Q: The target is a metal-sensitive transcriptional repressor: MKQCMNSENLHRRLKKIIGQVQAIDRMIDEDVPCEDVLAQLNAAKSALHKVGQVVLEGHISHCVRDGLEHGDPEETIARFTKAVERFANMI
The starting binder is: SPQILATLRIPIAIVIRIIREHIAMVRATSDEQLAKDIVRNIDGLKAILQQLVDLFREYDPNDPDLEEYERVIGETADFIEDFARAHQ

This is the structural model for those sequences.
């Protein structure tokens, strides 16, 4: 299976997000104002959206080029379309 | 590689269509937070479109469709900038 993503960048981003979520979990017990918890939740959501964008960009760089040149173009387009639709749903 | 270019036009057209649908959704909604979330998607879709167009350009940098594709990218960037100014 070909690598469709920059895994080092994705792991680094996900590690930061894991730390953000763990910090939010601790805030629940610390009498932190609700608006501060919501701000941190929104930051984690935005970071996850960026991960989704990086995944899709990596898909283009590795999998779309190869599928158009050496694979099944119709299948490649169908998988790409599904990936774009899933990204678009991350609203 | 005329066949590859013809095939590559399909995903480019799909992304352009989705961008246009998202722009229409932003213009149709009064929900400010939903509009901001949709614009964040538009920004990501613009980056994807740019990457597909860069790939297209590698196969034929003189293809006349590039002018249209780059126009769509520019118009999308302008829309995002205008939205940011209006909703800062």
């Amino acid at each position: 299976m070909k690598q469709c993503m920059n895994s080092e960048n994705l792991h680094r981003r996900l590690k930061k997000i894991i730390g953000q979520v763990q910090a939010i979990d601790r805030m629940i017990d610390e009498d932190v104002p609700c608006e501060d918890v919501l701000a941190q939740l929104n930051a984690a959501k935005s970071a996850l959206h960026k991960v989704g964008q990086v995944v899709l960009e990596g898909h283009i760089s590795h999998c779309v080029r190869d599928g158009l040149e050496h694979g099944d173009p119709e299948e490649t387009i169908a998988r790409f379309t599904k990936a774009v639709e899933r990204f678009a749903n991350m609203i | 590689s005329p066949q590859i270019l013809a095939t590559l036009r399909i995903p480019i057209a799909i992304v352009i269509r989705i961008i246009r649908e998202h722009i229409a959704m932003v213009r149709a909604t009064s929900d400010e937070q939903l509009a901001k979330d949709i614009v964040r998607n538009i920004d990501g879709l613009k980056a994807i479109l740019q990457q597909l167009v860069d790939l297209f350009r590698e196969y034929d940098p003189n293809d006349p469709d590039l002018e249209e594709y780059e126009r769509v990218i520019g118009e999308t960037a302008d829309f995002i900038e205008d939205f940011a100014r209006a909703h800062q």

A: Every structure and effect on binding here comes from computation, not experiment.

Q: Are N41→M and E58→D, in the binder's second helix, predicted to strengthen its hold?

A: No, predicted binding weakens. Methionine reaches the target's F87, M90 and I91 but gives up asparagine's hydrogen bonds to target H49 and the A88 backbone. The shorter D58 keeps the salt bridge to target R65. Neither change is carried forward.

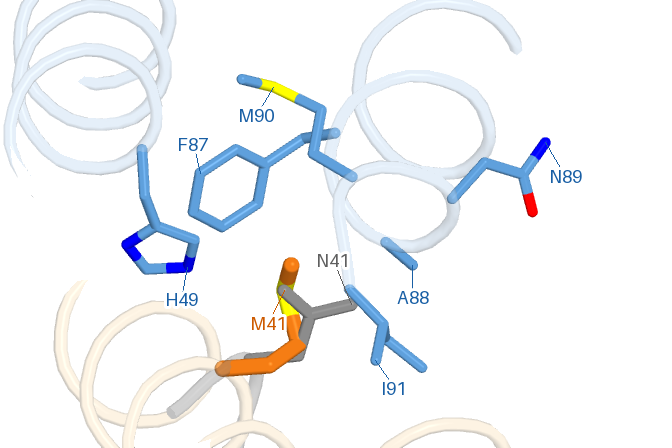
N41→M near target H49, F87, A88, M90 and I91, with the old side chain gray, the new one orange and target residues blue. Only one of the repeated predictions is pictured each time, with dashes for its possible hydrogen bonds; the description keeps to bonds found in a majority of the models.

Q: What is the expected effect of I4→H, in the first helix, with N41→G?

A: They are expected to enhance binding, and this becomes the best design so far. Histidine rests against target L68 and E69, which isoleucine only grazed. Glycine gives up both of asparagine's hydrogen bonds, so these appear dispensable. Neither change can be credited alone.

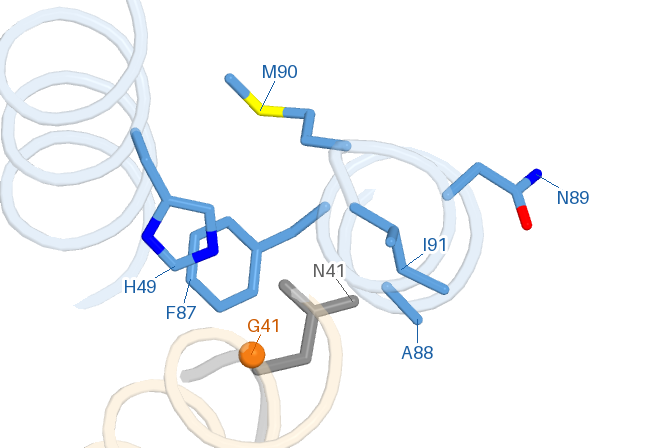
N41→G near target H49, F87 and A88.

Q: Does P11→M reduce the modelled hold?

A: No, the modelled hold becomes firmer, and M11 is carried forward. Proline touched target I77 and F80 from the first helix; methionine also reaches V64, while binder V15 and I48 gain contact with F80. A long, flexible side chain probably fills this hydrophobic patch better, and removing proline may steady the helix.

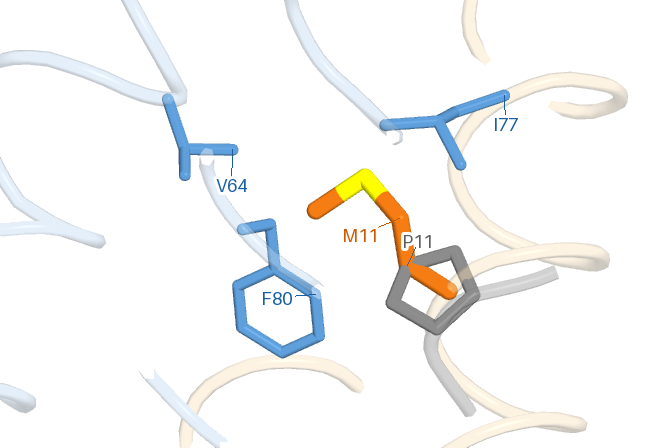
P11→M among target V64, I77 and F80.

Q: Weaker or stronger in the predictions: T7→E with H22→L?

A: Much weaker, and no reliable bound arrangement emerges. In the first helix, T7 lay against target L68 and I77, while H22 only brushed target A88. A charge between hydrophobic side chains could be costly, but that is an inference.

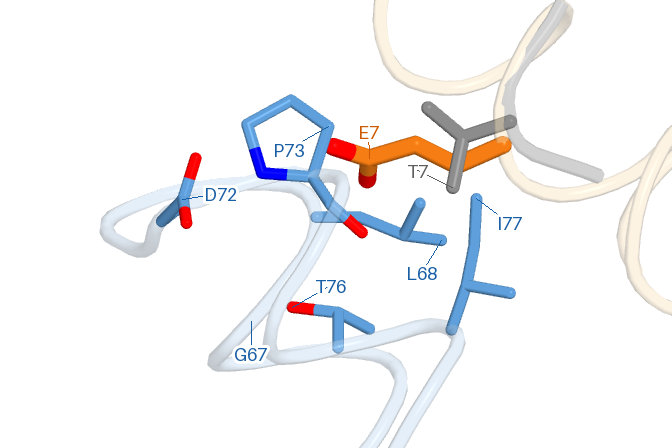
T7→E, laid onto the earlier design's pose, near target L68 and I77.

Q: Should L55→I with E58→S count as a predicted gain of binding?

A: No, predicted binding is about level, so the best design so far stands. Position 55, late in the second helix, shifts from target L68 to R65. Serine loses the salt bridge to R65, suggesting that bridge is not essential.

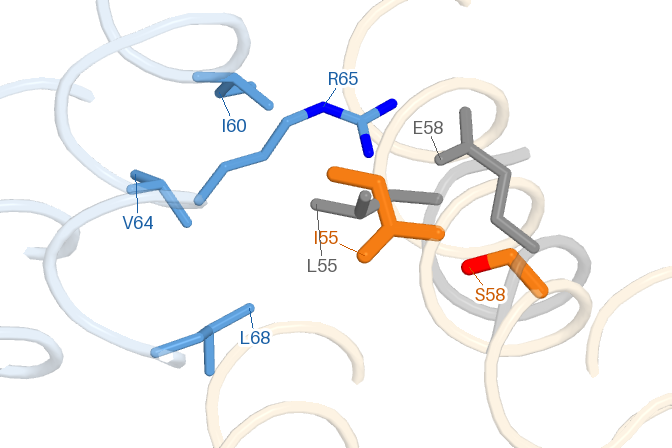
L55→I and E58→S near target R65 and L68.

Q: Is modelled complex formation favoured or disfavoured by G41→F with L45→F?

A: Strongly disfavoured in the model. F41 meets target H49, F87, M90 and I91, and F45 adds target V84 and A88 to leucine's contact with F87. However, binder D37 loses target I91. Two rings one helical turn apart may crowd the interface.

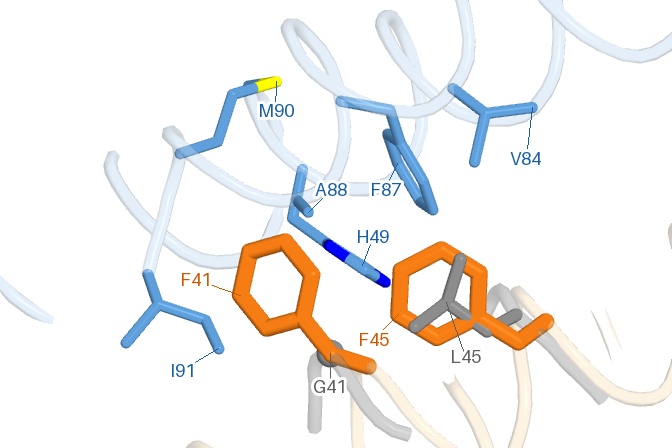
G41→F and L45→F near target H49, V84, F87 and I91.

Q: Are L55→M and A77→D predicted to strengthen the hold?

A: No, predicted binding stays roughly where it was, and neither is kept. Methionine trades target L68 for I60 and R65. Binder position 77, in the third helix, has no lasting contact with the target before or after.

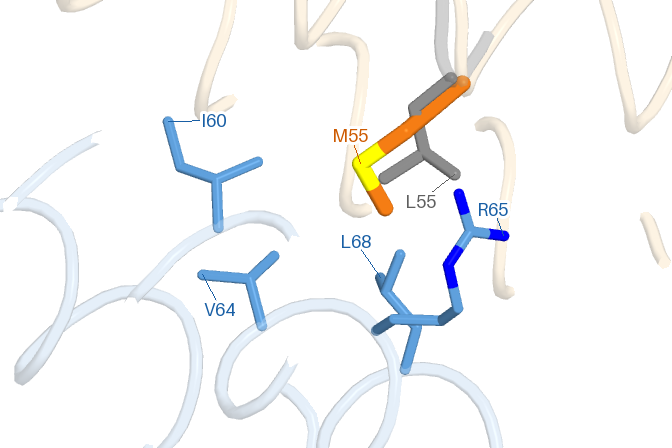
L55→M near target I60, R65 and L68.

Q: What effect is expected from G41→D with L55→M?

A: They are expected to diminish binding greatly. Where glycine made little contact, aspartate hydrogen-bonds to target H49 and touches A88 and I91; M55 moves from target L68 to R65. Since the previous candidate tolerates M55, suspicion falls on D41, perhaps because its charge sits beside nonpolar residues.

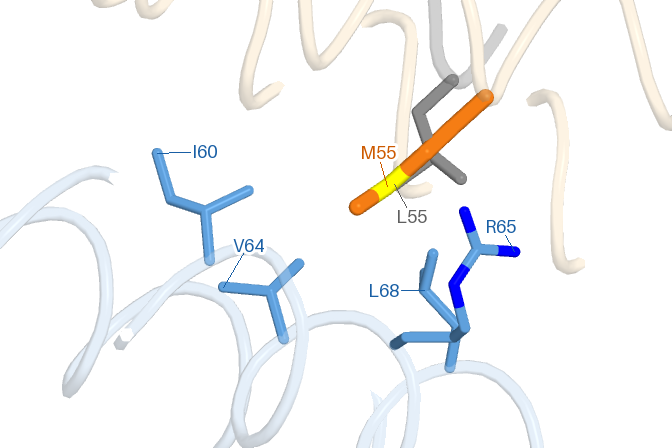
L55→M near target R65 and L68.

Q: Does M11→L with R40→P reduce the modelled hold?

A: Yes, the modelled hold is reduced. Leucine keeps methionine's contacts with target V64, I77 and F80. Proline removes arginine's like-charge encounter with target K45 but nearly loses H49. It may also distort the second helix, though the two changes are not separated.

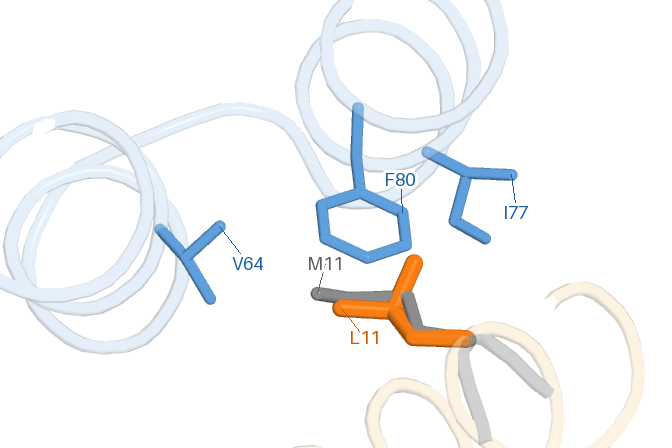
M11→L among target V64, I77 and F80.

Q: Weaker or stronger in the predictions: I14→F?

A: Neither, so I14 stays. Isoleucine touches target T81 from the first helix, and the ring extends to V84 and E85 with no clear predicted benefit.

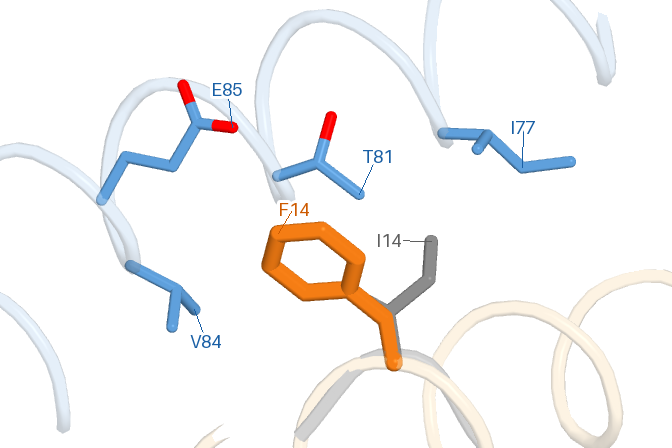
I14→F near target T81, V84 and E85.

Q: Is M11→N with L45→Y a predicted gain-of-binding variant?

A: No, it is predicted to lose binding badly, with no trustworthy model of the complex. Polar asparagine replaces the methionine that met target V64, I77 and F80, and bulky tyrosine replaces the leucine against target F87. Either could spoil a hydrophobic fit.

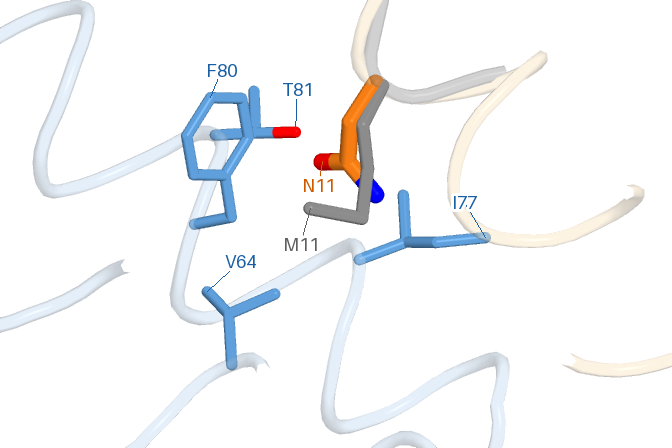
M11→N, laid onto the earlier design's pose, near target V64, I77 and F80.

Q: Do H4→I and H22→K favour or disfavour modelled complex formation?

A: They favour it in the model, giving a new best design so far. The restored isoleucine still touches target L68 but loses histidine's contact with E69 and hydrogen bond to the L68 backbone. Lysine hydrogen-bonds to the backbone of target A88, which histidine only skimmed, and binder Y59 gains contact with target E69. A positive charge may suit that end of the target helix, though lysine is not tested alone.

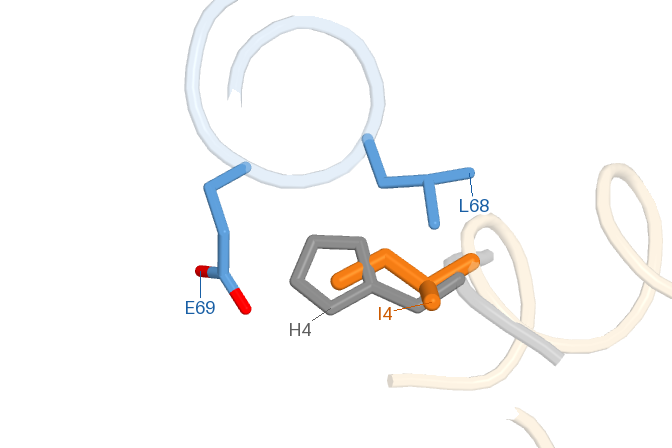
H4→I near target L68 and E69.

Q: Are Q3→K and G44→I predicted to strengthen the hold?

A: No, predicted binding gets weaker. Binder position 3 touches target P73 either way. In the second helix, I44 presses against target H49, Q53 and F87, where glycine made little contact. Binder D37, L45 and Y59 lose contact with target I91, A88 and E69 respectively, so the added bulk may wedge the partners apart.

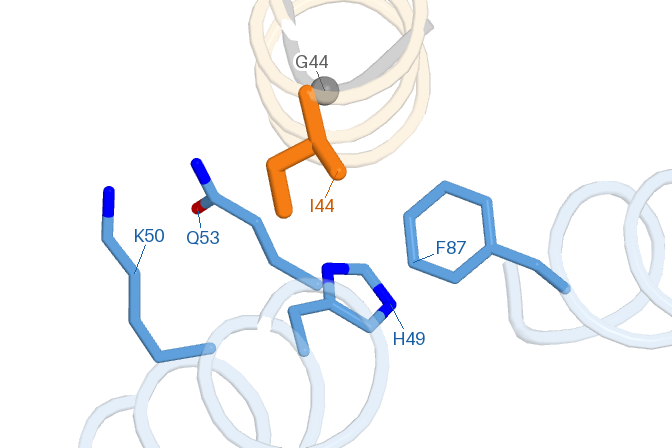
G44→I near target H49, Q53 and F87.

Q: What is the expected effect of I14→T?

A: Essentially none is expected, and I14 remains. The smaller, more polar threonine only brushes target T81 and V84, while binder I48 regains target F80. Taken with the phenylalanine result, this suggests a tolerant position.

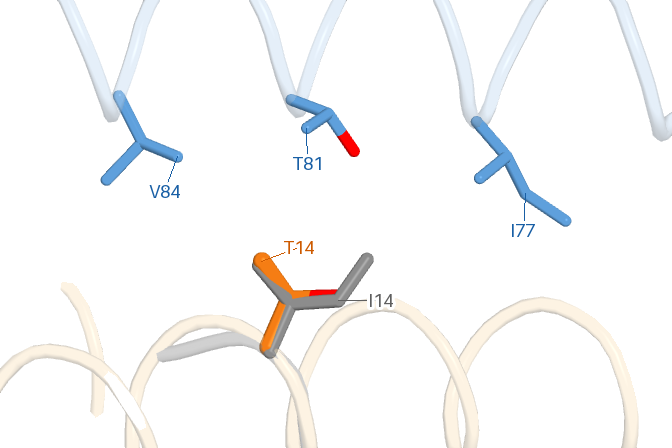
I14→T near target T81 and V84.

Q: Does R40→S with Y59→W reduce the modelled hold?

A: Yes, the modelled hold is reduced. Serine loses arginine's hydrogen bond to target S46 and most contact with H49. Tryptophan, ending the second helix, still touches target E69 but loses tyrosine's hydrogen bond to it. These losses may outweigh relief from the repulsion with target K45.

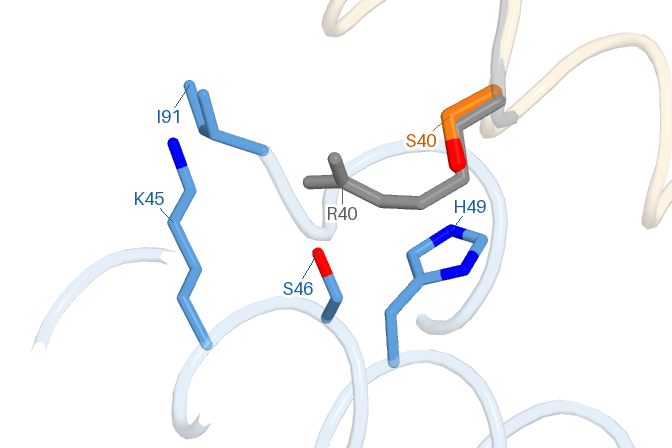
R40→S near target K45, S46 and H49.

Q: Weaker or stronger in the predictions: I4→L with L52→G?

A: Far weaker. L4 preserves the contact with target L68, but G52 loses leucine's contacts with target I60 and F80. Binder R40, L55 and Y59 also lose contacts. Glycine probably leaves a hydrophobic cavity and loosens the second helix.

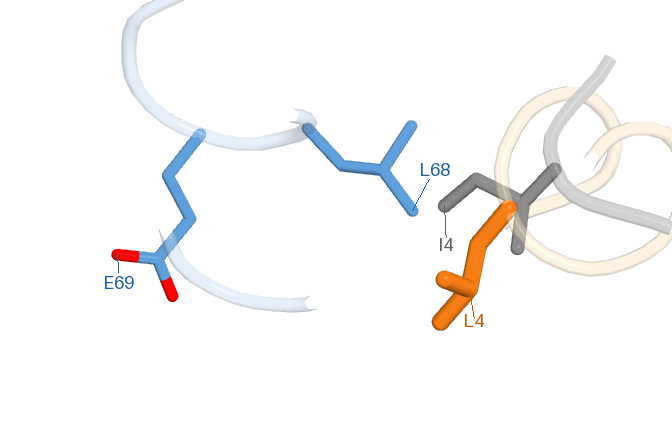
I4→L near target L68 and E69.

Q: Should L45→I count as a predicted gain of binding?

A: No, it loses predicted binding. Both side chains touch target F87 and A88; elsewhere, binder I48 gains target F80 and binder R40 loses a contact with target S46. These contacts do not clearly explain the drop, though isoleucine's branch near the backbone may fit less well.

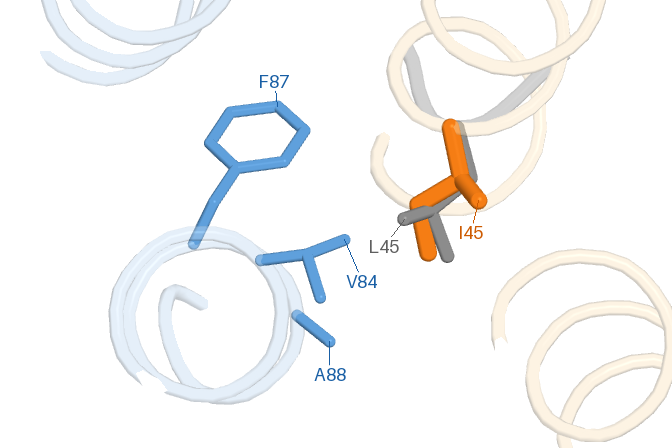
L45→I near target V84, F87 and A88.

Q: Which design is best overall?

A: The one carrying P11→M, H22→K and N41→G, which has a confidently modelled interface and is predicted to bind far better than the start: SPQILATLRIMIAIVIRIIREKIAMVRATSDEQLAKDIVRGIDGLKAILQQLVDLFREYDPNDPDLEEYERVIGETADFIEDFARAHQ

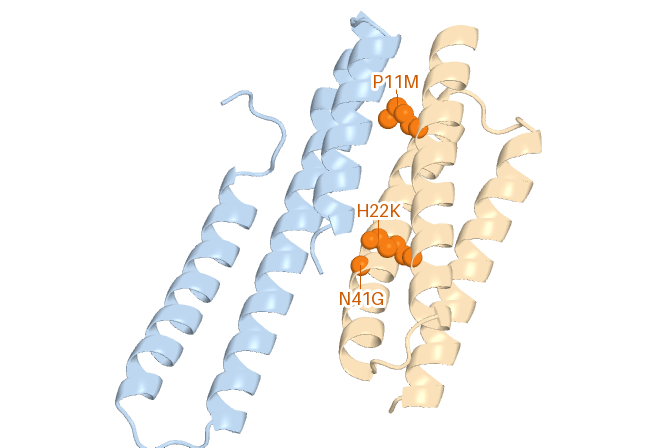
The whole final complex, with the target pale blue, the binder pale orange and side chains that differ from the start as orange spheres.

Q: What does this target want from a binder?

A: The predictions favour a hydrophobic core drawn from two binder helices: M11 against target V64 and F80, L52 against I60 and F80, and L45 against F87 and A88. Methionine at 11 and leucine at 45 have the clearest support, from single changes. Binder I4, T7 and L8 cover target L68, and binder I48 meets target L56 and I60.

Around that core, the favoured design places hydrogen-bonding side chains: K22 to the target's A88 backbone, R40 to target S46 and Y59 to target E69. Binder positions 14, 55 and 58 appear tolerant.

Judging from paired changes, the predictions favour glycine at binder positions 41 and 44, and argue against a negative charge at 7 or 41, asparagine at 11, proline at 40, aromatic rings at 45 and glycine at 52. Extra contacts from larger side chains do not by themselves improve predicted binding.